Engineer: The target is the plasmid stabilization system protein ParE, from Pseudomonadota.

Target sequence: MELRIHPAAEHELDEALNWCKAHYGQRASTRLRLQFERAGELLMTHPELGSPAPTQARQLPLRRYPFTLIYRIDGAVIHVLAVMHQRRKPGYWDERK

Starting minibinder: MSELELYFKLLVEAAKKAAKEKGLNVSDEEIEEFGDIYSSKANPENHAREAVKFIWRVIEAAGLESEDEEDEVFDLVIAYLAQLLDEAQ

In silico complex, binder last:
């Protein structure tokens, strides 16, 4: 499996890291980045680890912080579509291809 | 049974396996009760949120003292869940 991250999801990851740093400090922000990287590795070996989400996506929560990884499985590619803050409206990623 | 319902059932089993491996002070019956509560609130839009709330409820009941121990248990639940999902296919 190959992991690909949509540019909008990369931007949302940067926003999540900044949010985490502002609320909990740099150490917490570093842990969040490592958790995202570990989640990506898990998905490459266990593509269906996330539960079904709207618009034929899957949702995998990140621990401790209010972010959910949104992705689709497209053949041999895991396409990360969003790093969603839990207050966002689910499905907003629908147009991301 | 829907895929979301099956997922949450396997998540409950994963939590029981993690609790047993770590010798956590939380019973299978408590874990199942937490599972019923959070799965009853889950829908396709909030499933990940309810799943993570369930995991943290189990960790809270176990009374762990450090964030590192809590994170280790969380990761172990996810690891068992991945294993159980693979076996269900």
């Amino acid at each position: 499996m190959e992991l690909r991250i949509h540019p909008a999801a990369e931007h949302e990851l940067d926003e999540a890291l900044n949010w985490c740093k502002a609320h909990y400090g740099q150490r917490a922000s570093t842990r969040l980045r490592l958790q995202f990287e570990r989640a990506g590795e898990l998905l490459m070996t266990h593509p269906e680890l996330g539960s079904p989400a709207p618009t034929q996506a899957r949702q995998l929560p990140l621990r401790r912080y209010p972010f959910t990884l949104i992705y689709r499985i497209d053949g041999a590619v895991i396409h990360v579509l969003a790093v969603m803050h839990q207050r966002r409206k689910p499905g907003y990623w629908d147009e991301r291809k | 049974m829907s895929e979301l319902e099956l997922y949450f059932k396997l998540l409950v089993e994963a939590a029981k396996k993690a609790a047993k491996e770590k010798g956590l002070n939380v019973s299978d019956e408590e874990i199942e009760e937490f599972g019923d509560i959070y799965s009853s609130k889950a829908n396709p839009e909030n499933h990940a949120r309810e799943a993570v709330k369930f995991i943290w409820r189990v960790i809270e009941a176990a009374g762990l003292e450090s964030e590192d121990e809590e994170d280790e248990v969380f990761d172990l639940v996810i690891a068992y869940l991945a294993q159980l999902l693979d076996e269900a296919q």

Analyst: Every complex here is a computed model, so the binding outcomes are predictions rather than measurements.

Engineer: What does L4Y do in the binder's first helix?

Analyst: It brings a large predicted loss. Leu4 rests against the target's Pro52, and tyrosine keeps that packing while adding a hydrogen bond to Pro52's backbone. Elsewhere, binder Ala48 loses its backbone hydrogen bond to the target's Gln59. The bulkier ring may disturb the fit, but the contacts don't settle it.

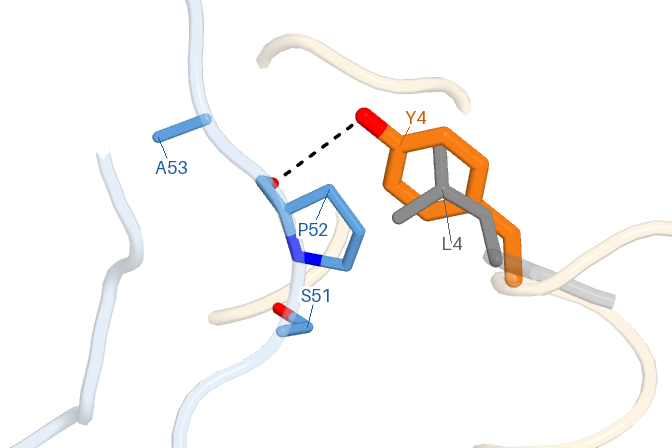
L4Y near the target's Ser51, Pro52 and Ala53, with the old side chain gray, the new one orange and target residues blue. Only one of the repeated predictions is pictured each time, with dashes for its possible hydrogen bonds; the text counts only contacts that most of the models share.

Engineer: How about Y7D/E45R/E70K?

Analyst: The predicted effect is strongly negative, with no reliable docking. Originally, Tyr7 lies against the target's Leu49, Gly50 and Ser51 and hydrogen-bonds to Leu49's backbone. Binder Glu45 touches the target's Pro90, and Glu70 pairs with its Arg64. Removing a ring and reversing two charges could each contribute.

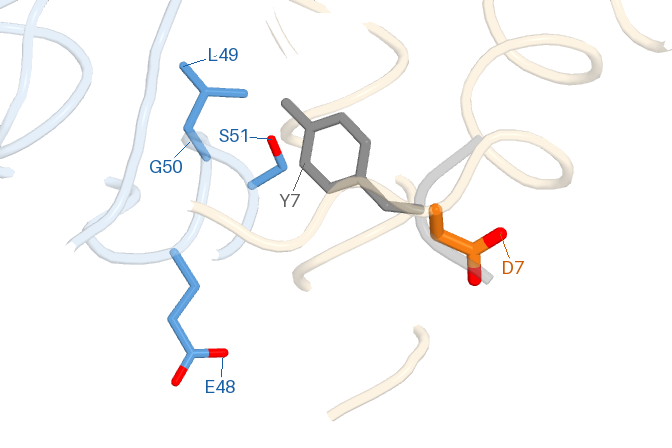
Y7D, laid onto the earlier design's pose, with the target's Glu48 through Ser51.

Engineer: And Y7S/R49Q/I78A?

Analyst: A large loss is predicted, and the binder's placement is uncertain. Its Tyr7 and Ile78 both cover the target's Leu49, while its Arg49 only grazes the target's Gln86. Shrinking the first two plausibly strips away hydrophobic packing, though the three edits can't be separated.

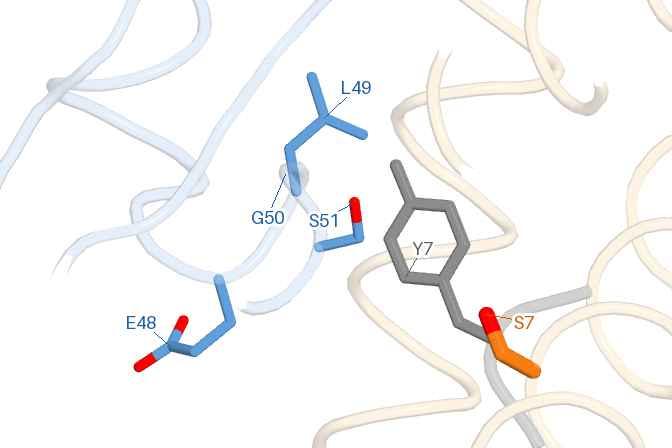
Y7S with the target's Glu48, Leu49, Gly50 and Ser51.

Engineer: What happens with D75Q, in the fourth helix?

Analyst: The predicted effect is sharply negative. Asp75 forms salt bridges with the target's Arg38 and Arg63, and with glutamine no dependable pose emerges. A neutral amide can hydrogen-bond but can't offset two positive charges, which suggests the acid matters.

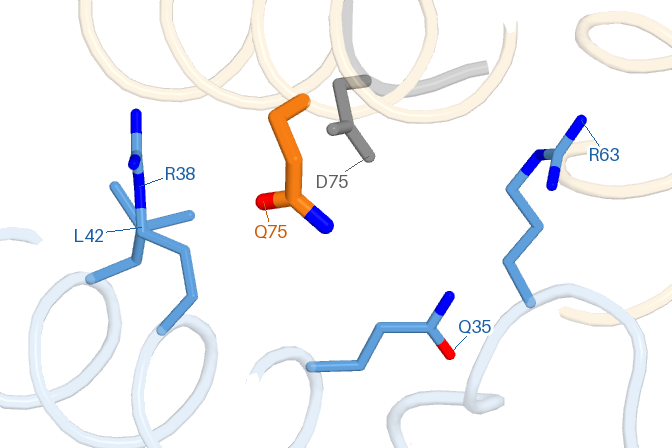
D75Q with the target's Gln35, Arg38, Leu42 and Arg63.

Engineer: What about D71E, a turn earlier on that helix?

Analyst: That is a predicted loss. Asp71 packs against and forms salt bridges with the target's Arg63 and Arg64. Glutamate keeps both bridges and reaches Arg31, while binder Trp56 gains a hydrogen bond to Arg63's backbone. However, packing on Arg64 disappears, as does binder Glu67's backbone hydrogen bond to it. The shorter acid may fit more snugly.

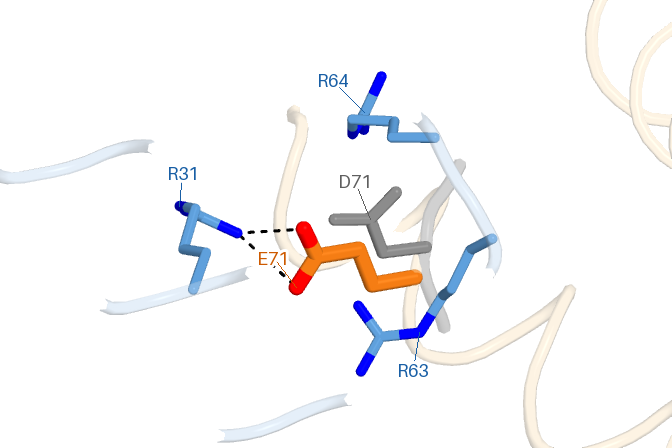
D71E with the target's Arg31, Arg63 and Arg64.

Engineer: How does E3D/R49N/Q89R fare?

Analyst: It gives a large predicted loss. Glu3 touches the target's Pro52 and pairs with its Arg58, and Gln89 hydrogen-bonds to its Glu48. Neither replacement holds a lasting contact, and Asn49 merely brushes the target's Pro61. Losing contacts at both ends of the binder may be the cost.

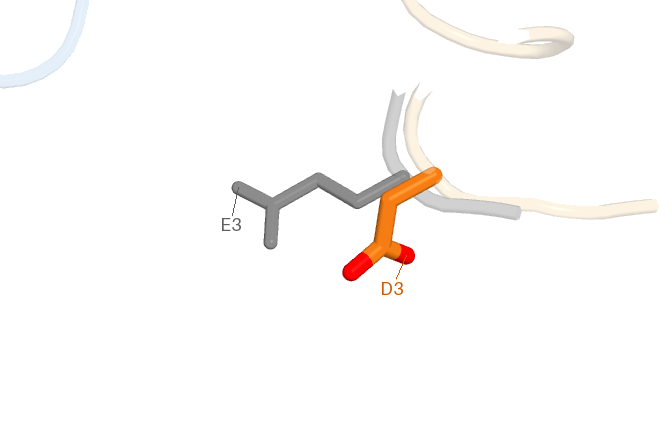
E3D, with the old binder laid onto the new pose and no target residue near enough to draw.

Engineer: What does F74W do in the fourth helix?

Analyst: It yields a predicted gain and becomes the working design. Both rings pack against the target's Arg63, and the broader indole may cover that side chain better. Binder Ala48 loses its backbone hydrogen bond to the target's Gln59, so that loss alone is unlikely to explain the L4Y result.

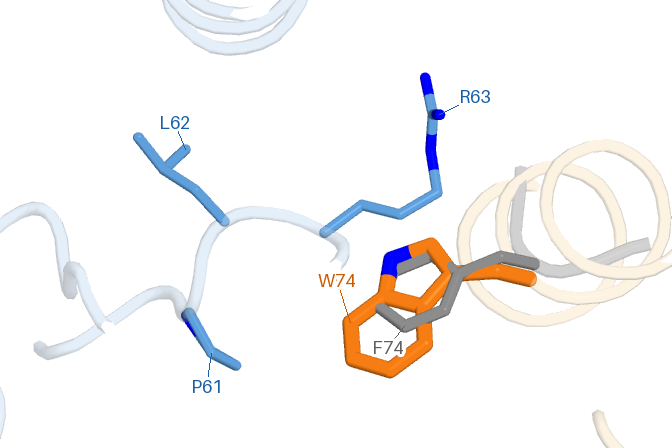
F74W with the target's Pro61, Leu62 and Arg63.

Engineer: With Trp74 in place, what about L85F?

Analyst: The predicted effect is heavily negative. Leu85 packs against the target's Leu49, whereas phenylalanine makes only glancing contact with Glu48 and Leu49. A flat, rigid ring apparently fits here less well than a branched aliphatic chain.

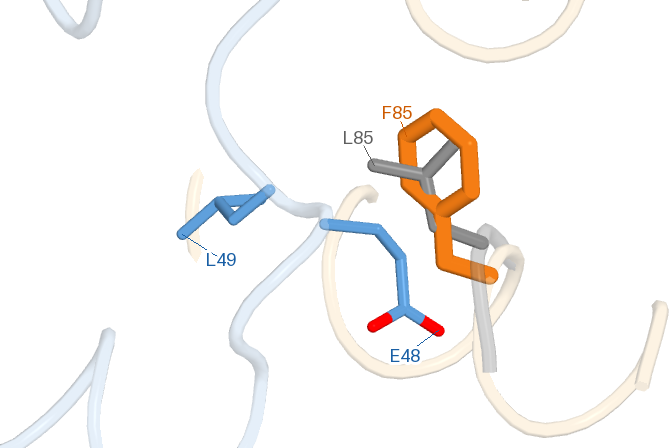
L85F with the target's Glu48 and Leu49.

Engineer: And D71E/L85P/D86N?

Analyst: A large predicted loss follows, without a trustworthy pose. In the working design, Asp71 bridges the target's Arg31, Arg63 and Arg64, Leu85 packs on its Leu49, and Asp86 touches and hydrogen-bonds to its His46. D71E is unfavorable alone in the starting design, and proline tends to break helices, but each edit's share is unknown.

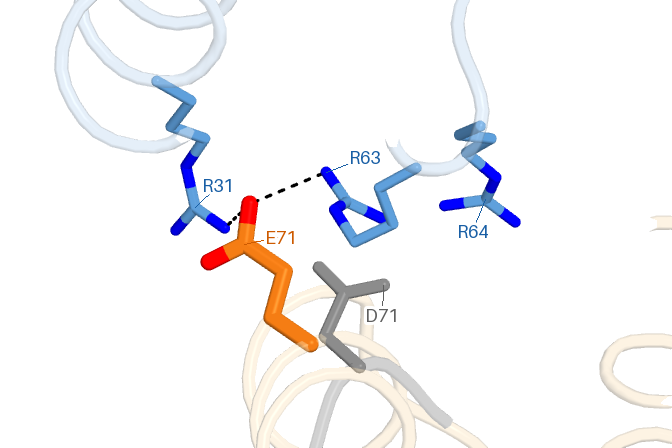
D71E with the target's Arg31, Arg63 and Arg64.

Engineer: Back in the first helix, what does Y7Q do?

Analyst: The predicted loss is large. Glutamine hydrogen-bonds to the backbone of the target's Glu48 and Gly50 and still touches Ser51, but gives up tyrosine's packing on Leu49 and Gly50 and its bond to Leu49. The new polar contacts seem a poor substitute for the ring.

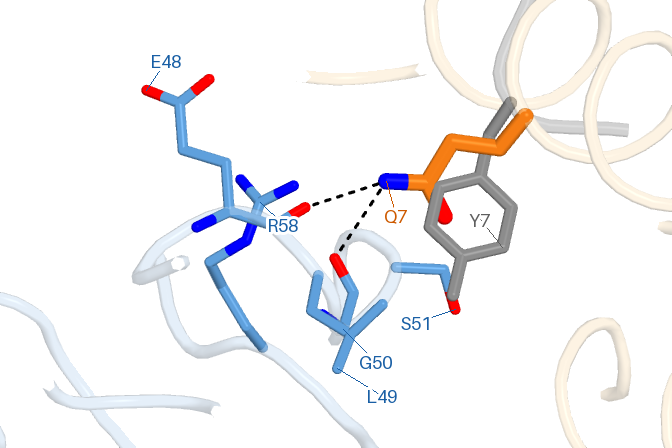
Y7Q with the target's Glu48 through Ser51 and Arg58.

Engineer: What about E67D, in the fourth helix?

Analyst: The prediction is essentially unchanged, so the working design keeps Glu67. Both acids pack against the target's Arg64 and form a salt bridge with it, and Asp67 adds a backbone hydrogen bond. Either length appears to serve.

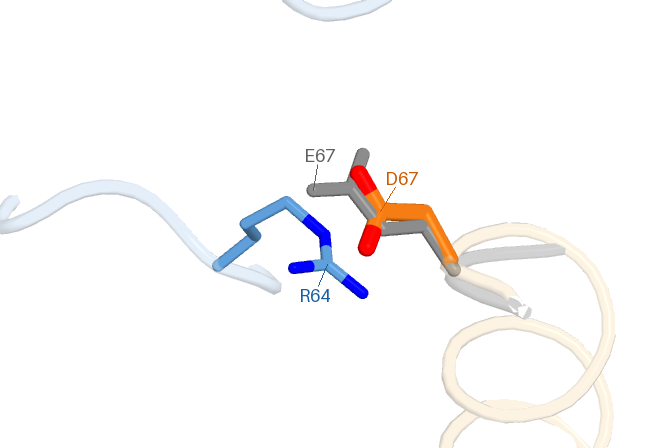
E67D with the target's Arg64.

Engineer: How does Y7F compare?

Analyst: Its predicted effect is neutral, and Tyr7 stays. Phenylalanine packs only on the target's Leu49, without the hydrogen bond, and the binder shifts. Its Glu3 and Leu4 leave the target's Pro52, and the Arg58 salt bridge breaks. Meanwhile, binder His47 gains hydrogen bonds to the target's Leu49 and Ser51, and Ala48 meets Gly50. The hydroxyl looks dispensable, though those new contacts may be compensating.

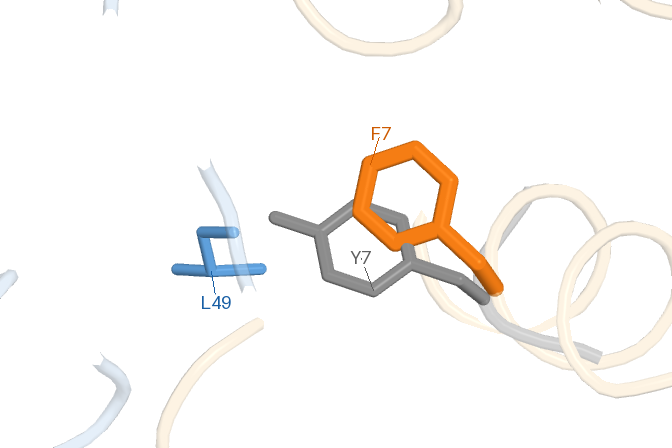
Y7F, with the old binder laid onto the new pose, beside the target's Leu49.

Engineer: What comes of V52I/I78V/Q89L?

Analyst: A large loss is predicted. Positions 52 and 78 still pack on the target's Pro61 and Leu49, respectively. Leu89 touches the target's Glu48 but can't make glutamine's hydrogen bond, while binder Asp75 gains a salt bridge to Arg38. These modest differences don't readily explain so big a drop.

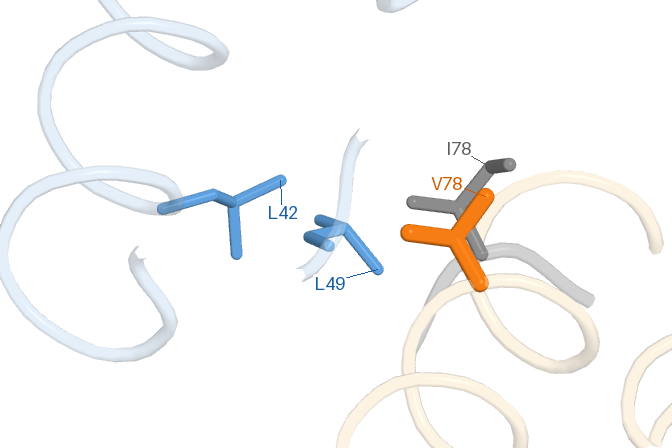
I78V with the target's Leu42 and Leu49.

Engineer: And Y7M?

Analyst: The predicted effect is strongly negative. Methionine keeps the packing on the target's Ser51 but loses Leu49 and Gly50, although binder Asp75 again picks up Arg38. Taken with the other edits at position 7, this suggests that an aromatic ring matters beyond simple hydrophobicity.

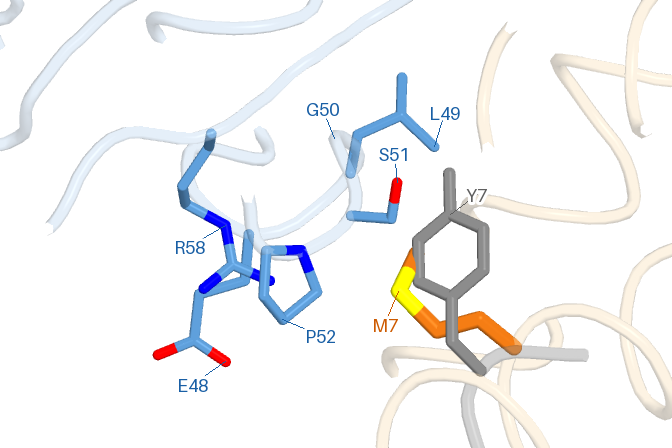
Y7M with the target's Glu48 through Pro52 and Arg58.

Engineer: What does E3R/F8W/V52R do?

Analyst: It produces a predicted gain and becomes the working design. Val52, in the third helix, packs only on the target's Pro61. Arginine also packs on Pro66 and hydrogen-bonds to Thr68, Gln86 and the backbone of Leu62 and Phe67, which suits a long side chain with several donors.

Binder Arg3 still touches the target's Pro52 and switches its salt bridge from Arg58 to Glu48, leaving it near Arg58's like charge. Position 8 has no stable target contact with either ring. Elsewhere, binder Ala48 regains its bond to the target's Gln59 and touches Thr68, Asp68 pairs with the target's Arg27, and Tyr7 stops packing on Leu49. The Arg52 network is a plausible contributor, but no design isolates it.

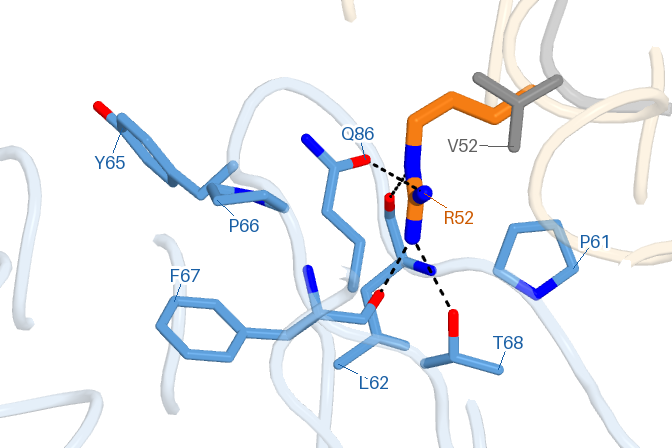
V52R with the target's Pro61, Leu62, Tyr65, Pro66, Phe67, Thr68 and Gln86.

Engineer: On that background, what about D75R?

Analyst: It brings a large predicted loss. Asp75 bridges the target's Arg38 and Arg63 and packs on the latter. Arginine loses those contacts and puts a positive charge beside Arg38. Binder Glu67 and Glu70 gain salt bridges to the target's Arg31 and Arg63, respectively, apparently without making up for it. As with D75Q, the position seems to need its negative charge.

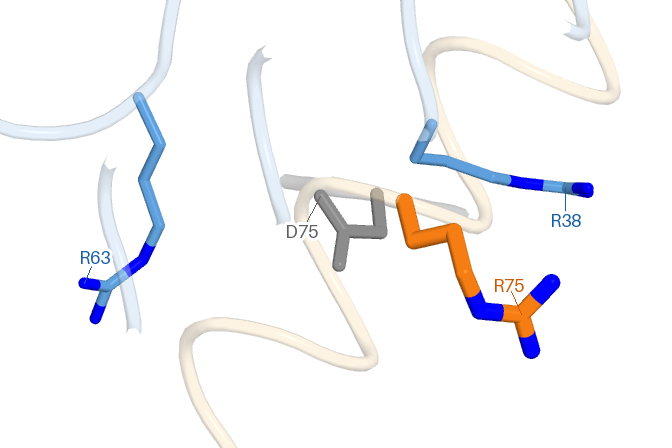
D75R with the target's Arg38 and Arg63.

Engineer: Which design is best overall?

Analyst: The one carrying E3R/F8W/V52R/F74W. It shows a large predicted gain over the start, and its interface is modeled with confidence.

Final sequence: MSRLELYWKLLVEAAKKAAKEKGLNVSDEEIEEFGDIYSSKANPENHAREARKFIWRVIEAAGLESEDEEDEVWDLVIAYLAQLLDEAQ

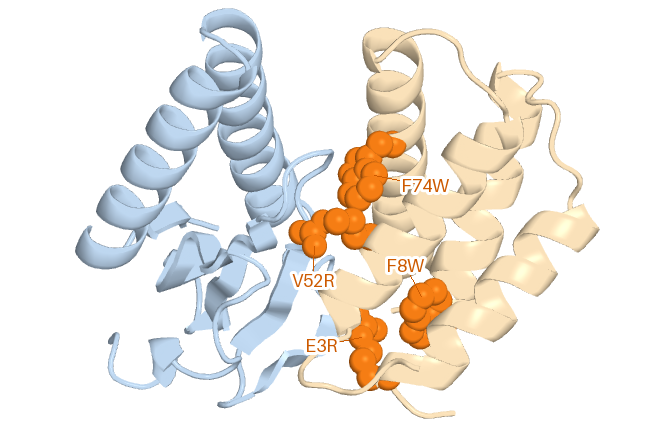
The final complex, with the target pale blue, the binder pale orange and side chains that differ from the start as orange spheres.

Engineer: So what does this target want from a binder?

Analyst: The predictions favor an acidic helix face against the target's Arg27, Arg31, Arg38, Arg63 and Arg64. Binder positions 67, 68, 70, 71 and 75 supply it, with aspartate preferred at 71 and 75 and either acid tolerated at 67. Tryptophan is favored at 74, where it ends up against the target's Pro61, Leu62 and Arg63.

Binder Ile78, Leu81 and Leu85 give the target's Leu49 aliphatic cover, with Asp86 and Gln89 hydrogen-bonding to its His46 and Glu48. Near the target's Ser51 and Pro52, the models favor leucine at 4 and an aromatic ring at 7. Arginine at 52 supplies hydrogen bonds around the target's Leu62 to Thr68, though its support comes only together with Arg3 and Trp8.

The predictions argue against neutralizing or reversing the charge at 75, lengthening the acid at 71, dropping the ring at 7, or putting tyrosine at 4 or phenylalanine at 85.